# Designing a minibinder against a Bordetella DUF4087 protein

The target was a DUF4087 domain-containing protein from Bordetella.

Target sequence: MKKIAFVLLAASSLIGAPSFAQDRESRCGWIENDMPSGMTLTDKDGNWTIATMTYAADGFDEHMPEVNAQEACGCLDVEVDKASKRVTRLFGGKVIQKKVCASDPSLR

Starting binder sequence: NDHEKELEELRETYRKTRKQLVEEALKKAPDPAAVRKELEKQLKKANKFFDRWMKQKRKKYEEEEKQ

The two are predicted to dock like this:
């Protein structure tokens, strides 16, 4: 009987502690408002769909900031699905000065 | 007025285009019943998105008319 094996399983449990944080993250970049066709966010990782004529991220109505132009710079607090390149949930966000996106080399 | 006609045409174009997209999705679906159920959920959210945008556009037109 190996007491050492029981200790290793306990250590593995500590290393594998569950992440209860949703994959909620801040993503900043160009918000394109191409209504009625849809709305996207383009950040350093690519183009993410926020809404189309047949899709909208959960929480859009409550948390999406007002975008008054066809193009804005913003930071959105989101969950995404990387396989479909969609924003699946919005938690908040803010439109910021365009110069922030324009001067960001990762967005050029 | 011309602004109200523009808003009505935009809403009509939206309805027509979305109807076509939904019909195409259902024709090509391997499981149309599952796709229909998911689309019903997504269309409710997408309608709210479109309605919010229409409100913003109408408000802009009303502000222009007051000048």
């Amino acid at each position: 009987m190996k007491k050492i094996a029981f200790v290793l399983l306990a250590a593995s449990s500590l290393i594998g502690a569950p992440s209860f944080a949703q994959d909620r993250e801040s993503r900043c970049g160009w918000i394109e408002n191409d209504m009625p066709s849809g709305m996207t966010l383009t950040d350093k990782d690519g183009n993410w769909t926020i809404a189309t004529m047949t899709y909208a991220a959960d929480g859009f109505d409550e948390h999406m900031p007002e975008v008054n132009a066809q193009e804005a710079c913003g930071c959105l607090d989101v969950e995404v699905d990387k396989a479909s390149k969609r924003v699946t949930r919005l938690f908040g966000g803010k439109v910021i000065q365009k110069k922030v996106c324009a001067s960001d080399p990762s967005l050029r | 007025n011309d602004h109200e006609k523009e808003l009505e045409e935009l809403r009509e174009t939206y309805r027509k285009t979305r109807k076509q997209l939904v019909e195409e999705a259902l024709k090509k679906a391997p499981d149309p019943a599952a796709v229909r159920k998911e689309l019903e959920k997504q269309l409710k959210k997408a309608n709210k998105f479109f309605d919010r945008w229409m409100k913003q556009k109408r408000k802009k037109y009303e502000e222009e008319e007051k000048q």

Every structure and every effect on binding described here came from a computational prediction of the interface, not from a measurement.

Trial 1. Changing binder glutamine 42 to glycine, in helix 2, was predicted to weaken binding, so the starting design remained the reference. Gln42 had rested against target Tyr55 and hydrogen-bonded to the backbone of Ala56. Glycine can supply neither side-chain interaction and tends to loosen a helix, and either effect could explain why the variant could not be placed reliably on the target.

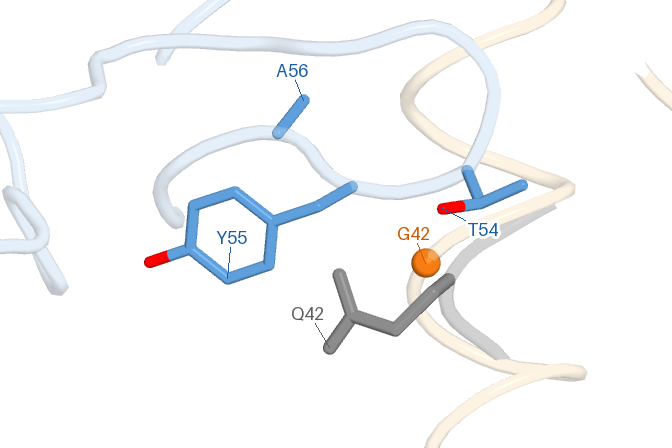
Binder glutamine 42 (gray) to glycine (orange), with target Thr54, Tyr55 and Ala56 in blue. Throughout, dashed lines are the polar contacts of just the one model drawn; the text counts only contacts that most of the models share.

Trial 2. One turn along helix 2, alanine 46 to glycine ranked lower than the reference and was dropped. The alanine methyl had sat against target Thr54, and without it the binding mode became uncertain. The cost may have come from lost packing, a more flexible helix, or both.

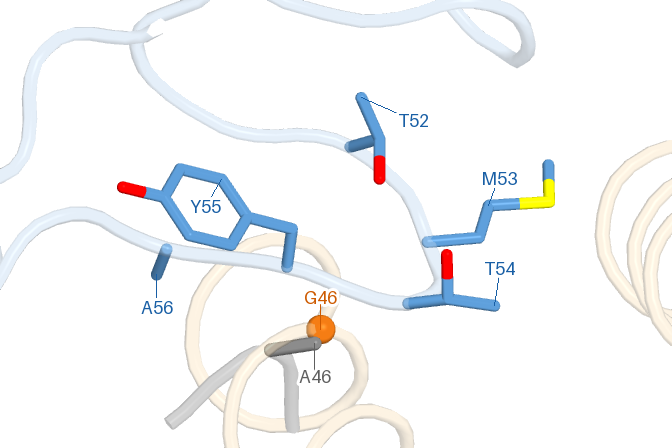
Alanine 46 to glycine, with the target stretch from Thr52 to Ala56.

Trial 3. In helix 1, tyrosine 14 to phenylalanine left computed binding about the same, and the reference kept its tyrosine. Either ring lay against target Met53, suggesting that the hydroxyl added little. Elsewhere, binder Ala46 picked up target Tyr55 and binder Phe49 picked up target Thr52, while binder Leu21 lost touch with Met53.

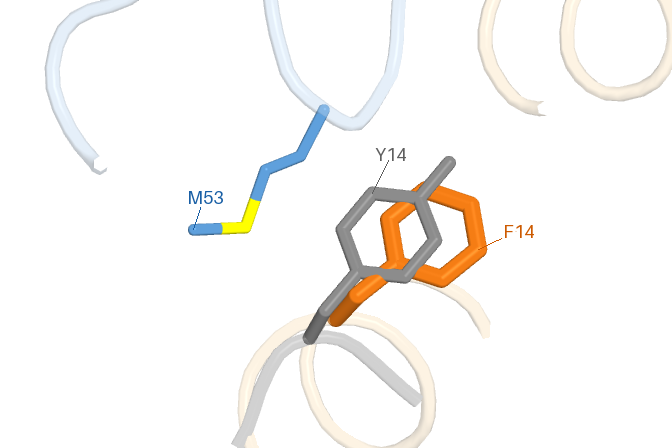
Tyrosine 14 to phenylalanine beside target Met53, with the old binder laid onto the new pose.

Trial 4. Predicted affinity decreased with tryptophan 53 to isoleucine, in helix 2, and the substitution was not kept. Binder Trp53 had leaned on target Met35, whereas the variant had no dependable placement. A broad indole suits a flexible methionine, and the shorter, branched isoleucine probably could not offer the same surface.

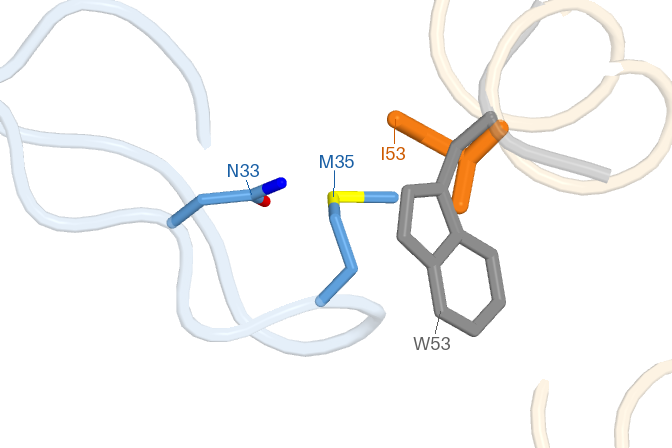
Tryptophan 53 to isoleucine, overlaid on the earlier pose, with target Asn33 and Met35.

Trial 5. With lysine 45 to histidine, also in helix 2, the modelled interface deteriorated, leaving the reference unchanged. Lys45 had lain along target Ala56, hydrogen-bonded to its backbone and formed a salt bridge with Asp58. Histidine is shorter and mostly uncharged, so it was probably a poor stand-in, although the complex was too uncertain to show its contacts.

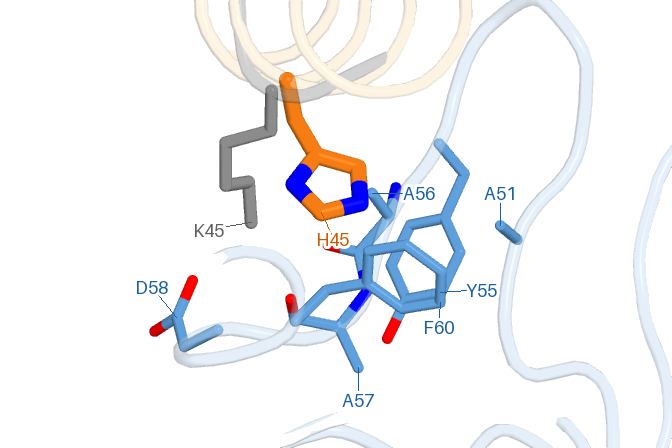
Lysine 45 to histidine, overlaid on the earlier pose, near target Ala56, Asp58 and Phe60.

Trial 6. At the same position, lysine 45 to phenylalanine ranked lower and was set aside. No convincing bound arrangement emerged. Phenylalanine offers hydrophobic surface but can neither donate a hydrogen bond to target Ala56 nor pair with Asp58, which suggested that the lysine's charged tip mattered.

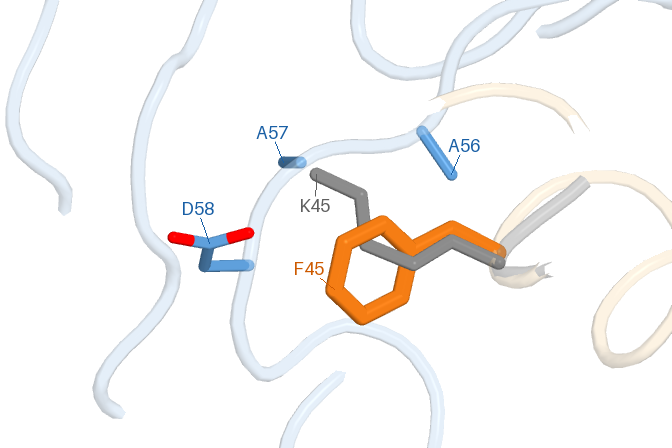
Lysine 45 to phenylalanine, overlaid on the earlier pose, with target Ala56, Ala57 and Asp58.

Trial 7. Computed binding went down on changing tyrosine 14 to leucine, so tyrosine stayed. Its contact with target Met53 gave way to a poorly defined complex. Since phenylalanine had been tolerated, this position seemed to need a flat aromatic ring more than hydrophobicity as such.

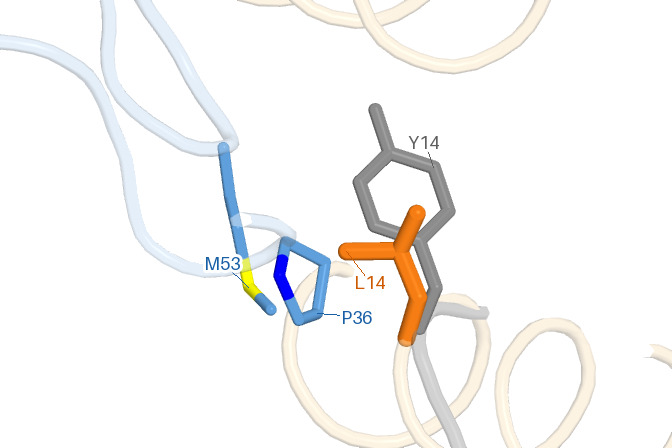
Tyrosine 14 to leucine, overlaid on the earlier pose, with target Pro36 and Met53.

Trial 8. Phenylalanine 49 to tryptophan, in helix 2, was predicted to strengthen binding, and the variant became the reference. Phe49 had nestled among target Met35, Gly38, Met39, Ala51 and Phe60. Tryptophan kept those neighbours, reached Thr52 and Met53, and hydrogen-bonded to Asn33. Binder Arg18 also gained a hydrogen bond to the backbone of target Met53, and binder Ala46 came against that residue. The larger ring probably filled the site better while bringing a donor that phenylalanine lacks.

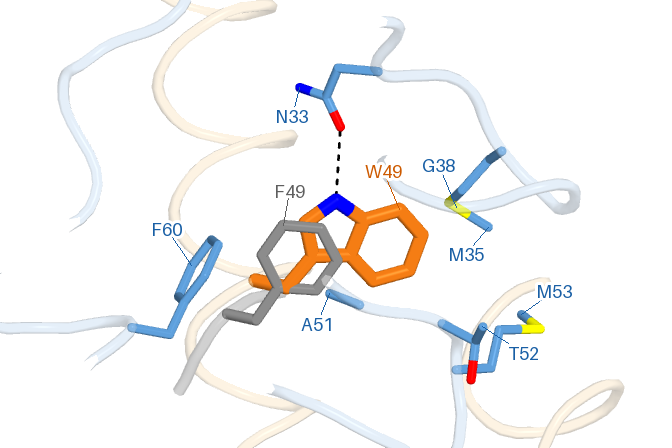
Phenylalanine 49 to tryptophan among target Asn33, Met35, Gly38, Ala51, Thr52, Met53 and Phe60.

Trial 9. Lysine 45 to phenylalanine, now alongside Trp49, ranked far lower than the reference and was discarded. The substitution again removed the amine that engaged target Ala56 and Asp58, and the binder's position was again unresolved. The added contacts of Trp49 apparently could not compensate.

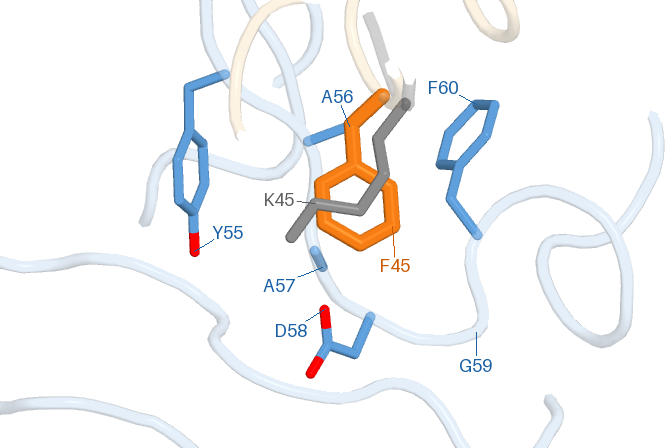
Lysine 45 to phenylalanine, overlaid on the earlier pose, with target Tyr55 through Phe60.

Trial 10. Toward the end of helix 2, lysine 59 to serine increased predicted affinity and was carried forward. Lys59 had formed a salt bridge with target Glu66, while serine made no persistent contact with the target. The contacts did not explain the gain, though exposed salt bridges often contribute little because water competes for both charges.

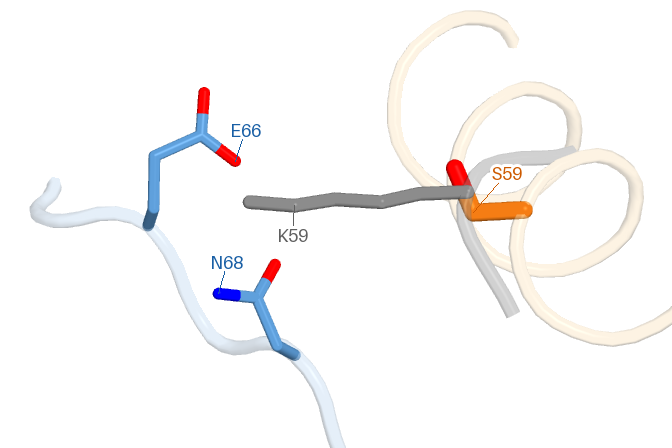
Lysine 59 to serine, with target Glu66 and Asn68.

Trial 11. Arginine 52 to glutamine, in helix 2, sent computed binding sharply down and was rejected. Arg52 had rested on target Phe60 and hydrogen-bonded to the backbone at Phe60, Asp61, Met64 and Pro65. Glutamine retained only the packing against Phe60. The likely cause was the loss of arginine's reach and its fan of donors, which suit a cluster of backbone carbonyls.

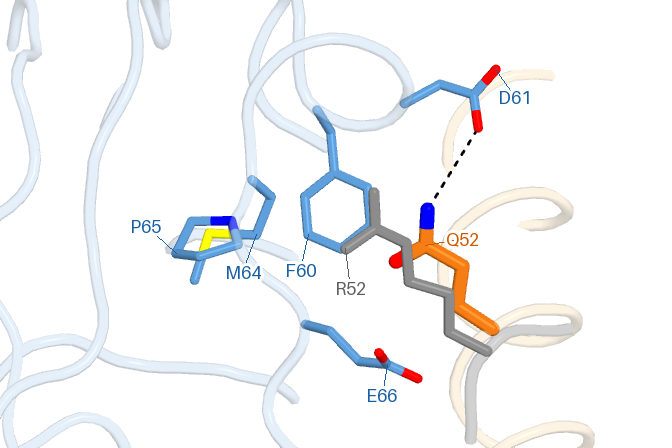
Arginine 52 to glutamine, with target Phe60, Asp61, Met64, Pro65 and Glu66.

Trial 12. The modelled interface deteriorated markedly with leucine 43 to tyrosine, so this helix 2 leucine was retained. Leu43 had touched target Thr54, but tyrosine found no lasting partner on the target, and binder Ala46 lost its own contact with Thr54. The longer, rigid side chain may have disturbed the close fit around that threonine.

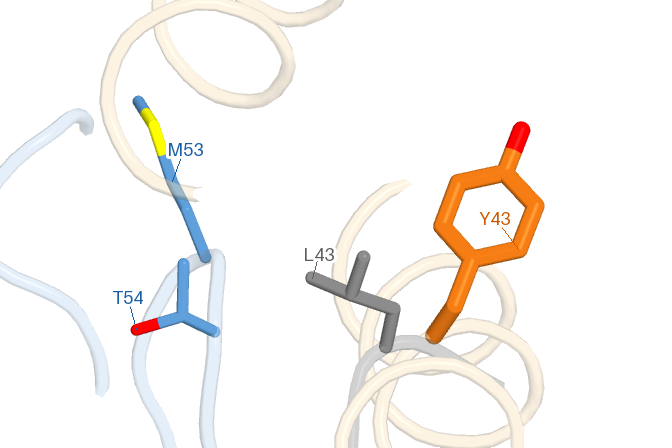
Leucine 43 to tyrosine, with target Met53 and Thr54.

Trial 13. Tyrosine 14 to histidine ranked higher and entered the reference. Tyr14 had by then been contacting target Met35 as well as Met53, and histidine kept only Met53. Meanwhile, binder Ala46 exchanged target Met53 for Tyr55. The result fitted a preference for an aromatic ring here, and a smaller one may have let the helices settle differently, but the contacts gave no clear reason for the gain.

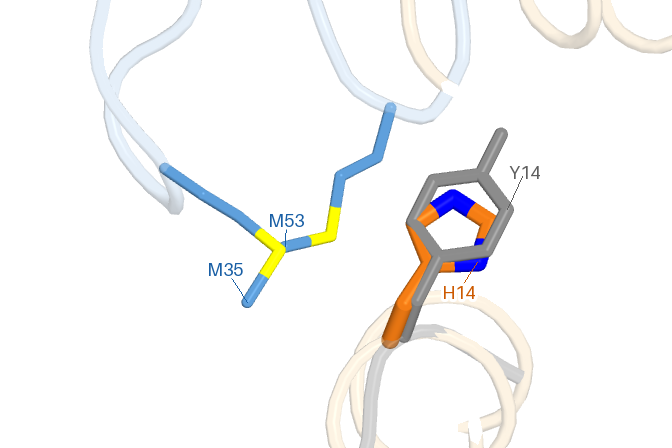
Tyrosine 14 to histidine, with target Met35 and Met53.

Trial 14. Changing phenylalanine 50 to alanine, in helix 2, was predicted to weaken binding greatly and went no further. Phe50 had lain against target Met35, and the trimmed variant had no trustworthy placement. A methyl group probably left a gap in the hydrophobic surface that met this methionine.

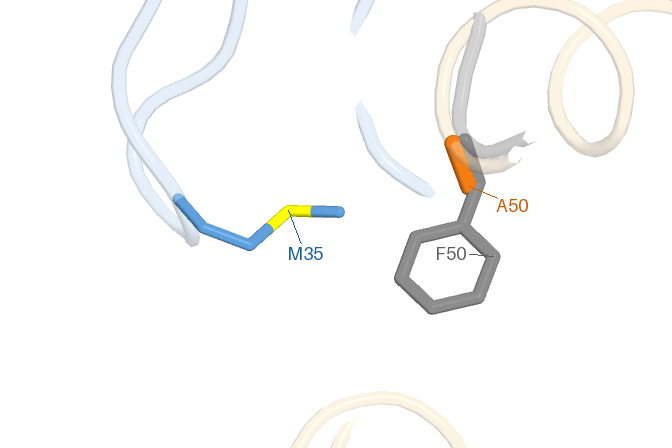
Phenylalanine 50 to alanine, with target Met35.

Trial 15. Predicted affinity was essentially unchanged by threonine 17 to methionine, in helix 1, and the reference stood. Methionine preserved the threonine's contact with target Met53 and extended to Pro36, while binder Gln56 lost a hydrogen bond to the backbone of target Val67. These changes may have cancelled, or neither may have mattered much.

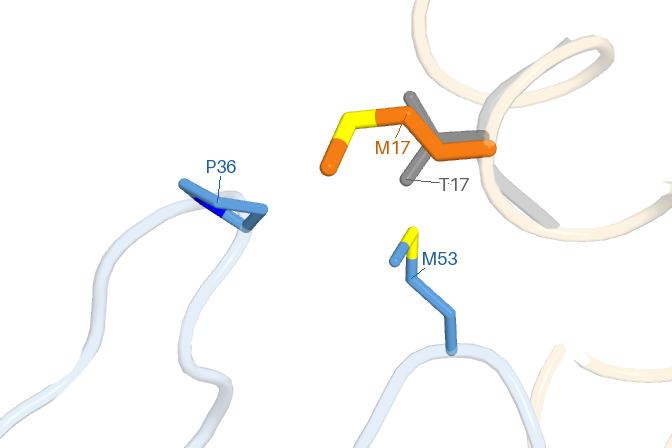
Threonine 17 to methionine, with target Pro36 and Met53.

Trial 16. Further along helix 1, valine 22 to aspartate ranked far lower and was not adopted. Val22 had only grazed target Thr54, yet the variant could not be positioned with any certainty. So slight a contact hardly explained the loss. Aspartate may have put a charge among the binder's own nonpolar side chains or destabilized the helix.

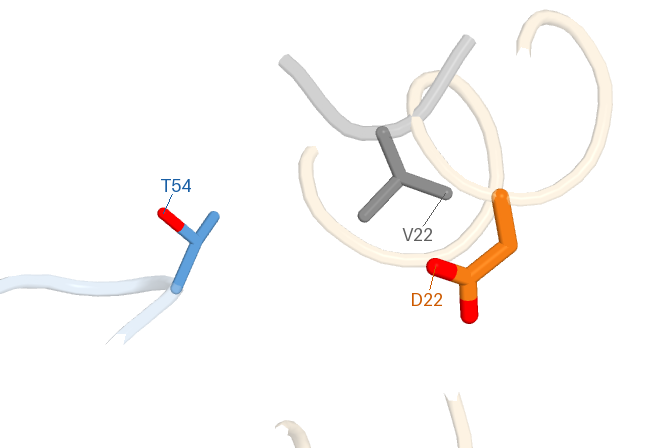
Valine 22 to aspartate, with target Thr54.

Trial 17. Computed binding went up with glutamine 56 to methionine, in helix 2, and the substitution was kept. Glutamine's hydrogen bond to the backbone of target Val67 was replaced by packing against Asn68 and Ala69, and binder Thr13 came into contact with target Met35. A flexible, nonpolar side chain may have fitted this loop better, at a smaller cost in shedding water.

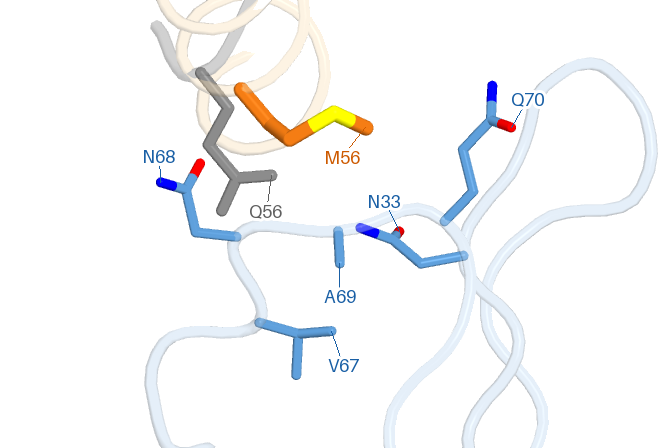
Glutamine 56 to methionine, with target Asn33 and Val67 through Gln70.

The best design overall came from trial 17 and ranked far higher than the start, with a confidently predicted interface. It combined phenylalanine 49 to tryptophan, lysine 59 to serine, tyrosine 14 to histidine and glutamine 56 to methionine.

Final binder sequence: NDHEKELEELRETHRKTRKQLVEEALKKAPDPAAVRKELEKQLKKANKWFDRWMKMKRSKYEEEEKQ

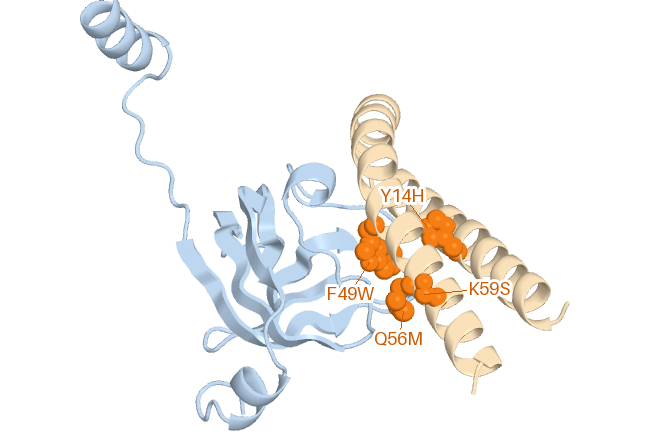
The final complex, with the target pale blue, the binder pale orange and the substituted side chains as orange spheres.

Taken together, the predictions favored a binder with an aromatic centre on helix 2. Tryptophan was preferred at 49, where it spanned the target surface around Met39, Ala51 and Phe60 and hydrogen-bonded to Asn33, with binder Phe50 and Trp53 covering target Met35. On helix 1, they favored a ring at 14, preferably histidine, which joined Thr17, Arg18 and Leu21 around target Met53.

Around that centre, they favored long polar side chains able to reach the target's backbone: binder Gln42 and Lys45 at target Ala56, and binder Arg52 at target Phe60, Asp61 and Met64. The lysine and arginine also paired with target Asp58 and Asp61, respectively. Nonpolar side chains were preferred near target Thr54, in the form of binder Val22, Leu43 and Ala46. At the far end of helix 2, methionine at 56 and serine at 59 did better than the residues they replaced, even though each gave up a polar contact.

The changes to avoid, according to these predictions, were glycine at 42 or 46, removal of the ring at 14, 50 or 53, loss of the long basic side chain at 45 or 52, tyrosine at 43 and aspartate at 22.